# Minibinder substitutions against a C2 domain-containing protein

The target is a C2 domain-containing protein from Mesangiospermae.

Target sequence: MGDTLTENSGGRQSSSLMDSLLGLLRIRVKRGINLAVRDVRSSDPYLVVRMGKQKLKTRVVKKDVNPEWNEDLTLSVTDSNLPIMLTVYDHDTFSMDDKMGDAEFNIKSYIEALKMNLDSDLPSGTIITRVQPSRQNCLAEESCIMWNEGKVIQDLCLRLRNVECGEVEVQLQWIDLPGCKGL

Starting minibinder: DLLAKLKRMKIELEKMAKNGDPEVKDLLEAVEDLIKDVERGNDFIETYYEIYRMIKKEIKKRQ

In silico complex, binder last:
């Protein structure tokens, strides 16, 4: 019974994905704040998240420049060094959707906090680290990574680029999957 | 077809989660998130099938 693998790992590397999967990153897209107007008096915003080849989007919120999406979009993370790209669009039934700005962030500090393997007995609200706004990131304010109800979470408020106004608030959570590579 | 598979898997995981196993809770969270992403029409279908198959194996180990 040799260890002969005679076929065809000829698939799109999909069979090896679980061997490289670190976990799932849940991004709660909370809301947009003072988003740009793209249709006469308002906009119909939705948000697209990209990481590598993955592309996920929220629902459209009609006629609201302060949309409260409160939706979870969940990425499969195989390379934690890839940035997460956000783009806000104005949905238009009769024409191409206009961009309402973009932002990006990395998860390096968040992953480092996850790897600390903190004791589950810590009080909720214990701050693990603080990420400061800088010229090199899109943070509109200090972003805290904290222990909350048994999970490491990070809150981010991101100032949108390439647009006259607008911010987006998101929260990160992590889902460990038994059976994958893990962190 | 994937959505129906995930919804059936969710029901099974909900029953198993009554035992308090934290790994089953993690699997359930993953399935719930995949369902939402598929329902939105988010396009990463092959990866979702791979995760589905992995979770199916993990369920079998615990039965």
């Amino acid at each position: 019974m040799g260890d002969t693998l005679t076929e065809n790992s000829g698939g799109r590397q999909s069979s090896s994905l679980m061997d490289s999967l670190l976990g799932l990153l849940r991004i709660r897209v909370k809301r947009g704040i003072n988003l740009a107007v793209r249709d006469v008096r308002s906009s119909d915003p939705y948000l697209v998240v990209r990481m590598g080849k993955q592309k996920l989007k929220t629902r459209v919120v009609k006629k609201d420049v302060n949309p409260e999406w409160n939706e979870d979009l969940t990425l499969s993370v195989t390379d934690s060094n890839l940035p997460i790209m956000l783009t806000v669009y104005d949905h238009d039934t009769f024409s191409m959707d206009d961009k309402m700005g973009d932002a990006e962030f990395n998860i390096k500090s968040y992953i480092e906090a996850l790897k600390m393997n903190l004791d589950s007995d810590l009080p909720s609200g214990t701050i693990i680290t603080r990420v400061q706004p800088s010229r090199q990131n899109c943070l509109a304010e200090e972003s805290c990574i904290m222990w909350n109800e048994g999970k490491v979470i990070q809150d981010l408020c991101l100032r949108l680029r390439n647009v006259e106004c607008g911010e987006v608030e998101v929260q990160l959570q992590w889902i460990d999957l038994p059976g994958c590579k893990g962190l | 077809d994937l959505l129906a598979k995930l919804k059936r898997m969710k029901i099974e995981l909900e029953k198993m989660a009554k035992n308090g196993d934290p790994e089953v809770k993690d699997l359930l969270e993953a399935v719930e998130d995949l369902i939402k992403d598929v329902e939105r029409g988010n396009d990463f279908i092959e990866t979702y099938y791979e995760i589905y198959r992995m979770i199916k194996k993990e369920i079998k180990k615990r039965q």

All structures and binding outcomes here are predictions from a modelled interface, not measurements.

## Trial 1: D26I and L27F

Together, D26I and L27F in the binder's helix 2 improve predicted binding. D26 places a negative charge near the target's D176, whereas I26 packs against target L177 and P178. L27 reaches only P178, and the larger F27 covers L177 as well. Elsewhere, binder E29 gains a salt bridge to target R26, while binder K36 and E58 lose contacts.

Relieving charge repulsion and covering a nonpolar patch are both plausible causes, and their shares cannot be separated. Both substitutions are carried forward.

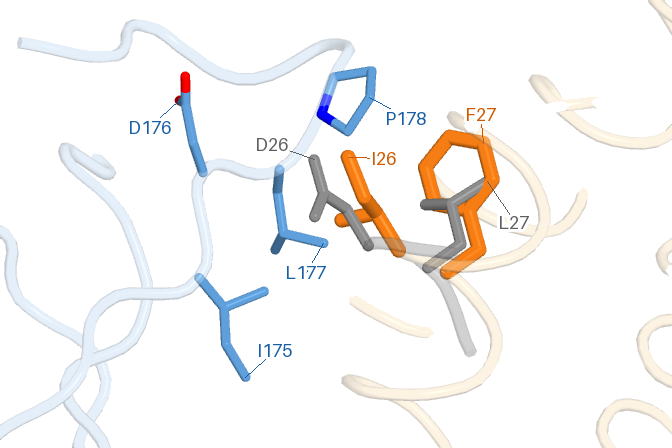
D26I and L27F beside target I175, D176, L177 and P178, with old side chains in gray, new ones in orange and target residues in blue. In every panel, a dashed line is a polar contact in that particular model; the discussion ignores those that don't recur across predictions.

## Trial 2: D33I

D33I, in helix 2, scores far below the running best. The aspartate forms a salt bridge with target R26 and a hydrogen bond with target T74. Isoleucine packs against T74 and nearby I175 but can make neither polar interaction, and binder I26 and F27 lose contact with target L177. Nonpolar packing appears to be a poor replacement for the carboxylate, so D33 stays.

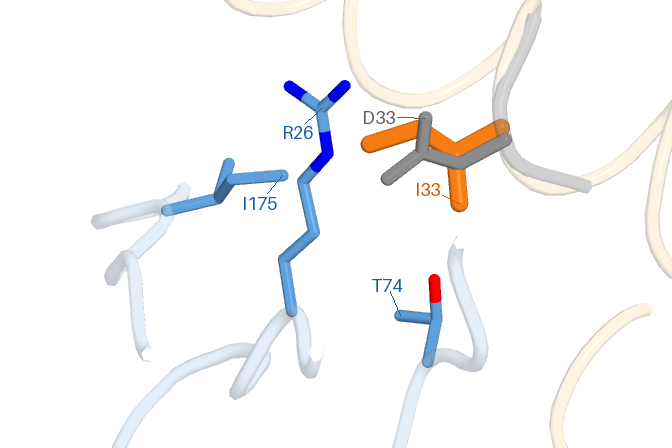
D33I with target R26, T74 and I175.

## Trial 3: M54H

With M54H in helix 3, the modelled interaction gets stronger. Methionine lies against target M18 and L177. Histidine keeps both contacts, reaches G179 and hydrogen-bonds to the backbone of P178. Target L177 also gains binder I55 as a partner and loses I26.

The benefit probably comes from a ring that can pack while offering a polar group to the loop's backbone. H54 joins the running best.

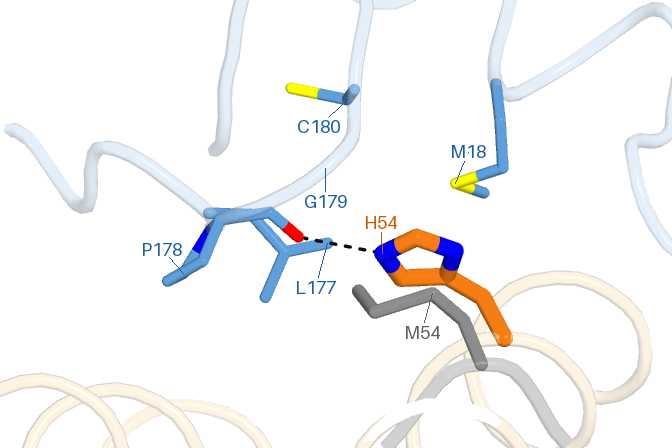
M54H among target M18, L177, P178, G179 and C180.

## Trial 4: E50Q

E50Q, in helix 3, leaves predicted binding essentially unchanged. Glutamate hydrogen-bonds to target S15, glutamine bonds to the backbone of target L17 instead, and both pack against L17. Exchanging one hydrogen bond for another seems an even trade, with no evident need for the negative charge. E50 is retained.

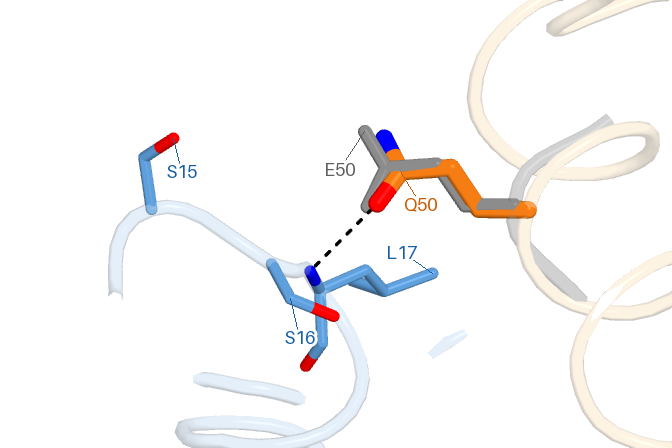
E50Q near target S15, S16 and L17.

## Trial 5: E29L and F44V

The pair E29L and F44V is predicted to be neutral. In helix 2, E29 forms salt bridges with target R26 and K151 and packs against I175, whereas leucine only grazes R26. In the loop between helices 2 and 3, F44 rests on target K53 and Q54, while valine just brushes L56.

Binder R40 gains packing against target E71, and binder Y48 gains a hydrogen bond to the backbone of target T74. These may offset the losses, or the lost contacts may contribute little. Neither substitution is kept.

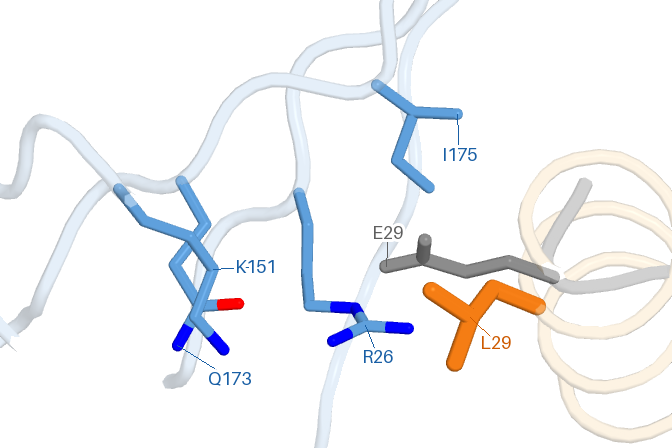
E29L with target R26, K151, Q173 and I175.

## Trial 6: I26V and I55V

Combining I26V in helix 2 with I55V in helix 3 scores about level with the running best. Each shortens a branched side chain by one carbon. V26 still packs against target P178, while V55 keeps only a marginal contact with target L177. This patch apparently tolerates a little less nonpolar bulk, but both isoleucines remain.

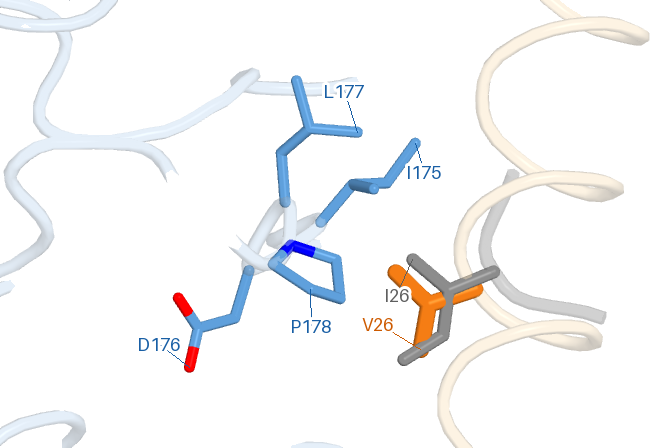
I26V beside target I175, D176, L177 and P178.

## Trial 7: I51M

Predicted affinity is lower with I51M in helix 3. Isoleucine packs against target M18, and the longer methionine extends to L21 and L24 as well, while binder I55 loses its contact with target L177.

Touching more of the target does not help here. The long, flexible chain may be costly to hold in place or may disturb neighbouring packing, though the contacts do not settle the cause. I51 stays.

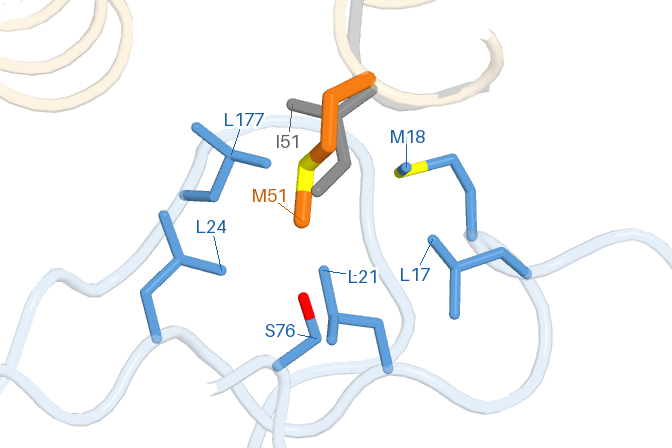
I51M among target L17, M18, L21, L24, S76 and L177.

## Trial 8: E23K

The charge reversal E23K, in helix 2, makes no clear difference to predicted binding. Both side chains pack against target P178, and neither forms a salt bridge with the target. The proline probably meets the aliphatic stretch that glutamate and lysine share, leaving the terminal charge unimportant. The running best keeps E23.

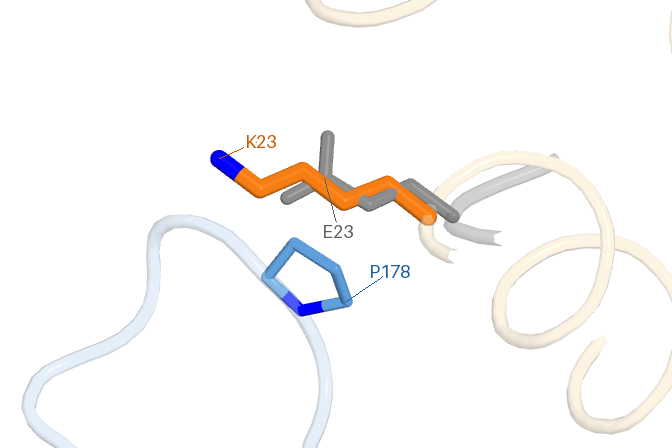
E23K next to target P178.

## Trial 9: D37Q

D37Q, in helix 2, is predicted to be beneficial. Aspartate hydrogen-bonds to the backbone of target T74. The longer glutamine bonds to the backbone of target D72 and packs against L73 and T74. Binder K36 regains a salt bridge with D72, while binder R40 gives up its bond to that residue's backbone and packs against target R59.

A neutral amide likely suits this strand because it can donate a hydrogen bond and removes a negative charge near the target's acidic E71 and D72. Q37 is carried forward.

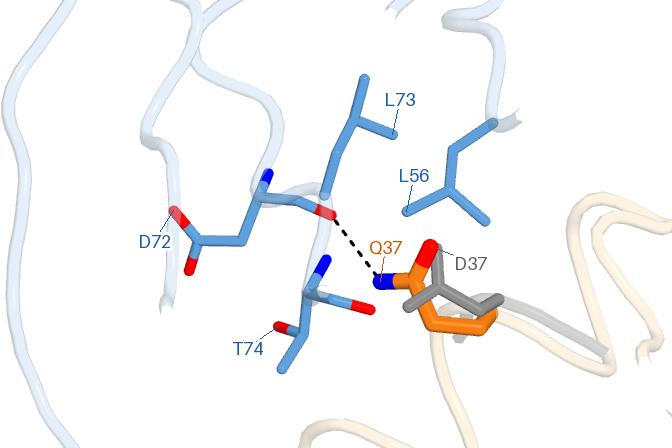
D37Q with target L56, D72, L73 and T74.

## Trial 10: I55W

The modelled interaction gets much weaker with I55W in helix 3. Tryptophan packs against target L177, as isoleucine does, but binder F27 and H54 both lose contact with that leucine. The salt bridge between binder K36 and target D72 also disappears.

The bulky indole probably crowds out the side chains that share L177. This fits trial 6, where the smaller valine is tolerated. I55 is retained.

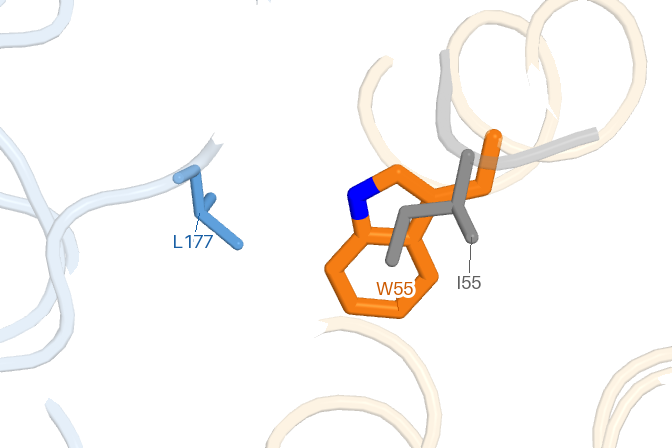
I55W against target L177.

## Trial 11: F44N

F44N, in the binder's loop, leaves predicted affinity about where it is. Phenylalanine packs against target Q54, and asparagine makes only glancing contact with it. Together with the valine in trial 5, this suggests that the aromatic ring adds little on this polar stretch of the target. The substitution is not adopted.

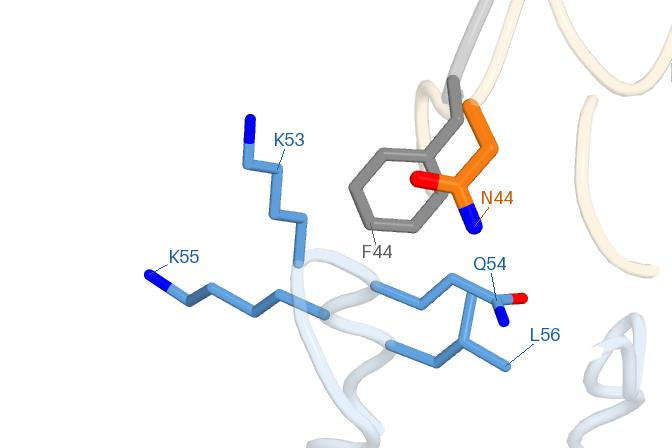
F44N near target K53, Q54, K55 and L56.

## Trial 12: I51L

I51L, in helix 3, scores on a par with the running best. Leucine preserves isoleucine's packing against target L17 and M18 and adds L24. Unlike methionine in trial 7, it neither reaches target L21 nor costs binder I55 its contact with L177. A compact, branched side chain seems sufficient here, and I51 remains.

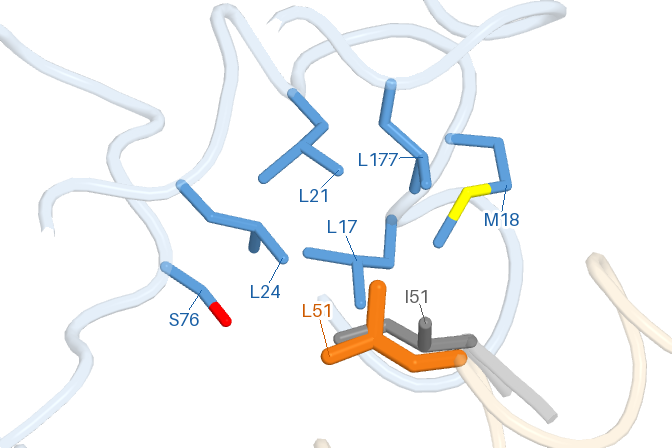
I51L among target L17, M18, L21, L24, S76 and L177.

## Trial 13: N42S and Y48W

Made together, N42S in the loop and Y48W in helix 3 reduce predicted binding. N42 packs against target L56 and hydrogen-bonds to the backbone of K57, while the shorter serine loses the bond and hardly reaches L56. Y48 only skims target L56 and T74, whereas tryptophan packs against T74.

Binder Q37 loses its packing on T74, and binder E50 and I51 lose a hydrogen bond to target L17 and packing on M18, respectively. Binder R40 gains packing on target E71. The shortened loop residue, crowding by tryptophan, or both could be responsible. Neither substitution is kept.

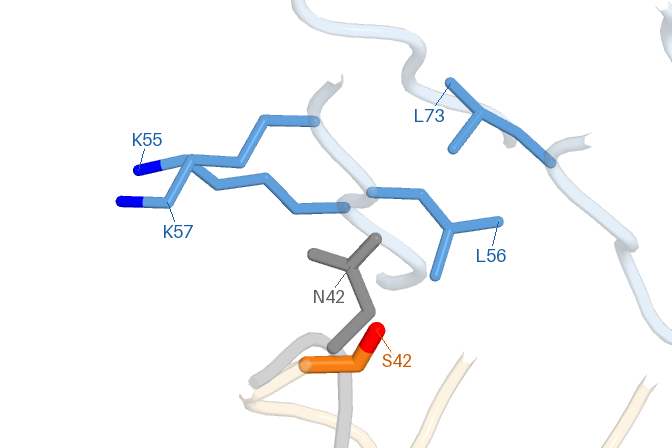
N42S with target K55, L56, K57 and L73.

## Trial 14: E50K

Predicted binding holds steady with E50K in helix 3. In the running best, glutamate packs against target L17 and hydrogen-bonds to its backbone. Lysine keeps only the packing, and binder I51 loses contact with L17. Since acidic, neutral and basic side chains fare alike at position 50, neither charge nor this hydrogen bond appears decisive. E50 stays.

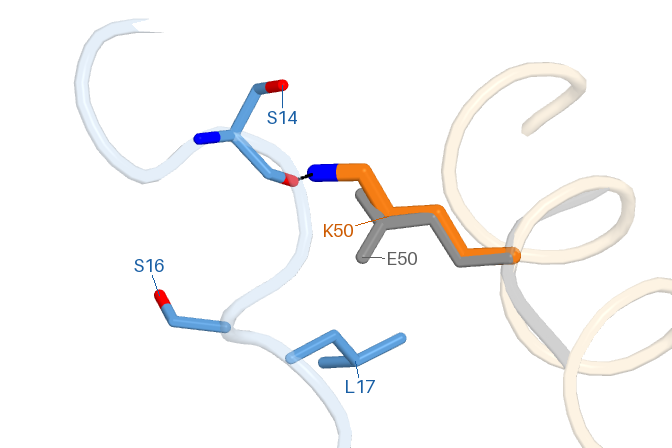
E50K near target S14, S16 and L17.

## Trial 15: E58A

E58A, in helix 3, is predicted to be neutral. Glutamate sits at the fringe of the interface, lightly touching target P178 and G179, and alanine has no consistent target contact. There is probably little to lose by truncating this side chain. The running best is unaltered.

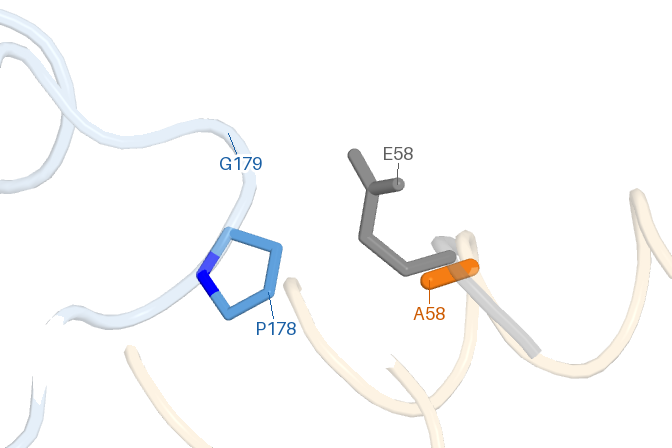
E58A beside target P178 and G179.

## Trial 16: N42H

With N42H in the binder's loop, the modelled interaction is about as strong as before. Histidine reproduces asparagine's packing against target L56 and its hydrogen bond to the backbone of K57. This is consistent with a preference for a polar side chain long enough to do both, though it does not show that serine causes the decline in trial 13. N42 is retained.

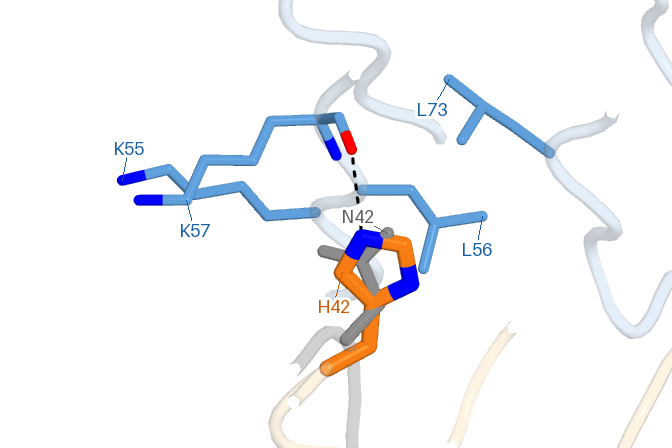
N42H with target K55, L56, K57 and L73.

## The final design

The best design overall comes from trial 9 and carries D26I, L27F, D37Q and M54H. It scores far above the starting design, and its interface is predicted with confidence.

Final sequence: DLLAKLKRMKIELEKMAKNGDPEVKIFLEAVEDLIKQVERGNDFIETYYEIYRHIKKEIKKRQ

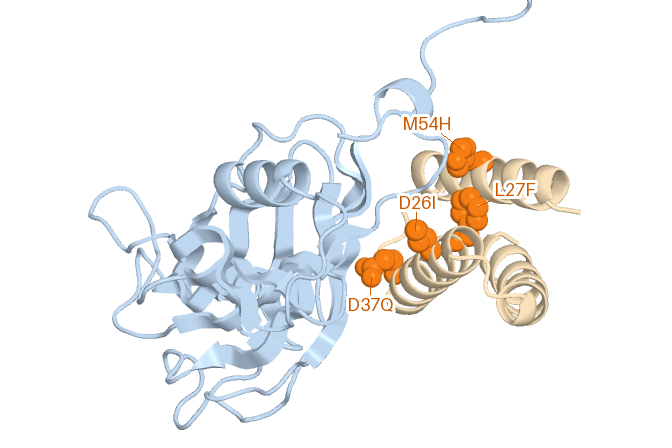
The final complex, with the target in pale blue, the binder in pale orange and side chains that differ from the start as orange spheres.

## What this target wants from a binder

Around target L177 and P178, the predictions favor nonpolar packing without crowding. Binder I26 and F27 supply it, although they are tested only as a pair against the original aspartate and leucine. Position 55 suits isoleucine or valine, and position 54 does better with histidine, which both packs and bonds to the target backbone. Against target L17 and M18, position 51 suits isoleucine or leucine.

Along the strand from target E71 to T74, the predictions favor polar side chains. Binder D33 pairs with target R26 and T74, while Q37 reaches the backbone of D72, flanked by salt bridges from binder K36 and R40, which are not varied. Asparagine or histidine at position 42 maintains the bond to target K57.

The predictions disfavor isoleucine at 33 and tryptophan at 55 most strongly, followed by methionine at 51 and the N42S and Y48W combination. Binder positions 23, 44, 50 and 58 tolerate the substitutions tried, as does 29 within a pair. Additional contacts alone do not ensure higher predicted affinity, especially when a new side chain costs its neighbours their own.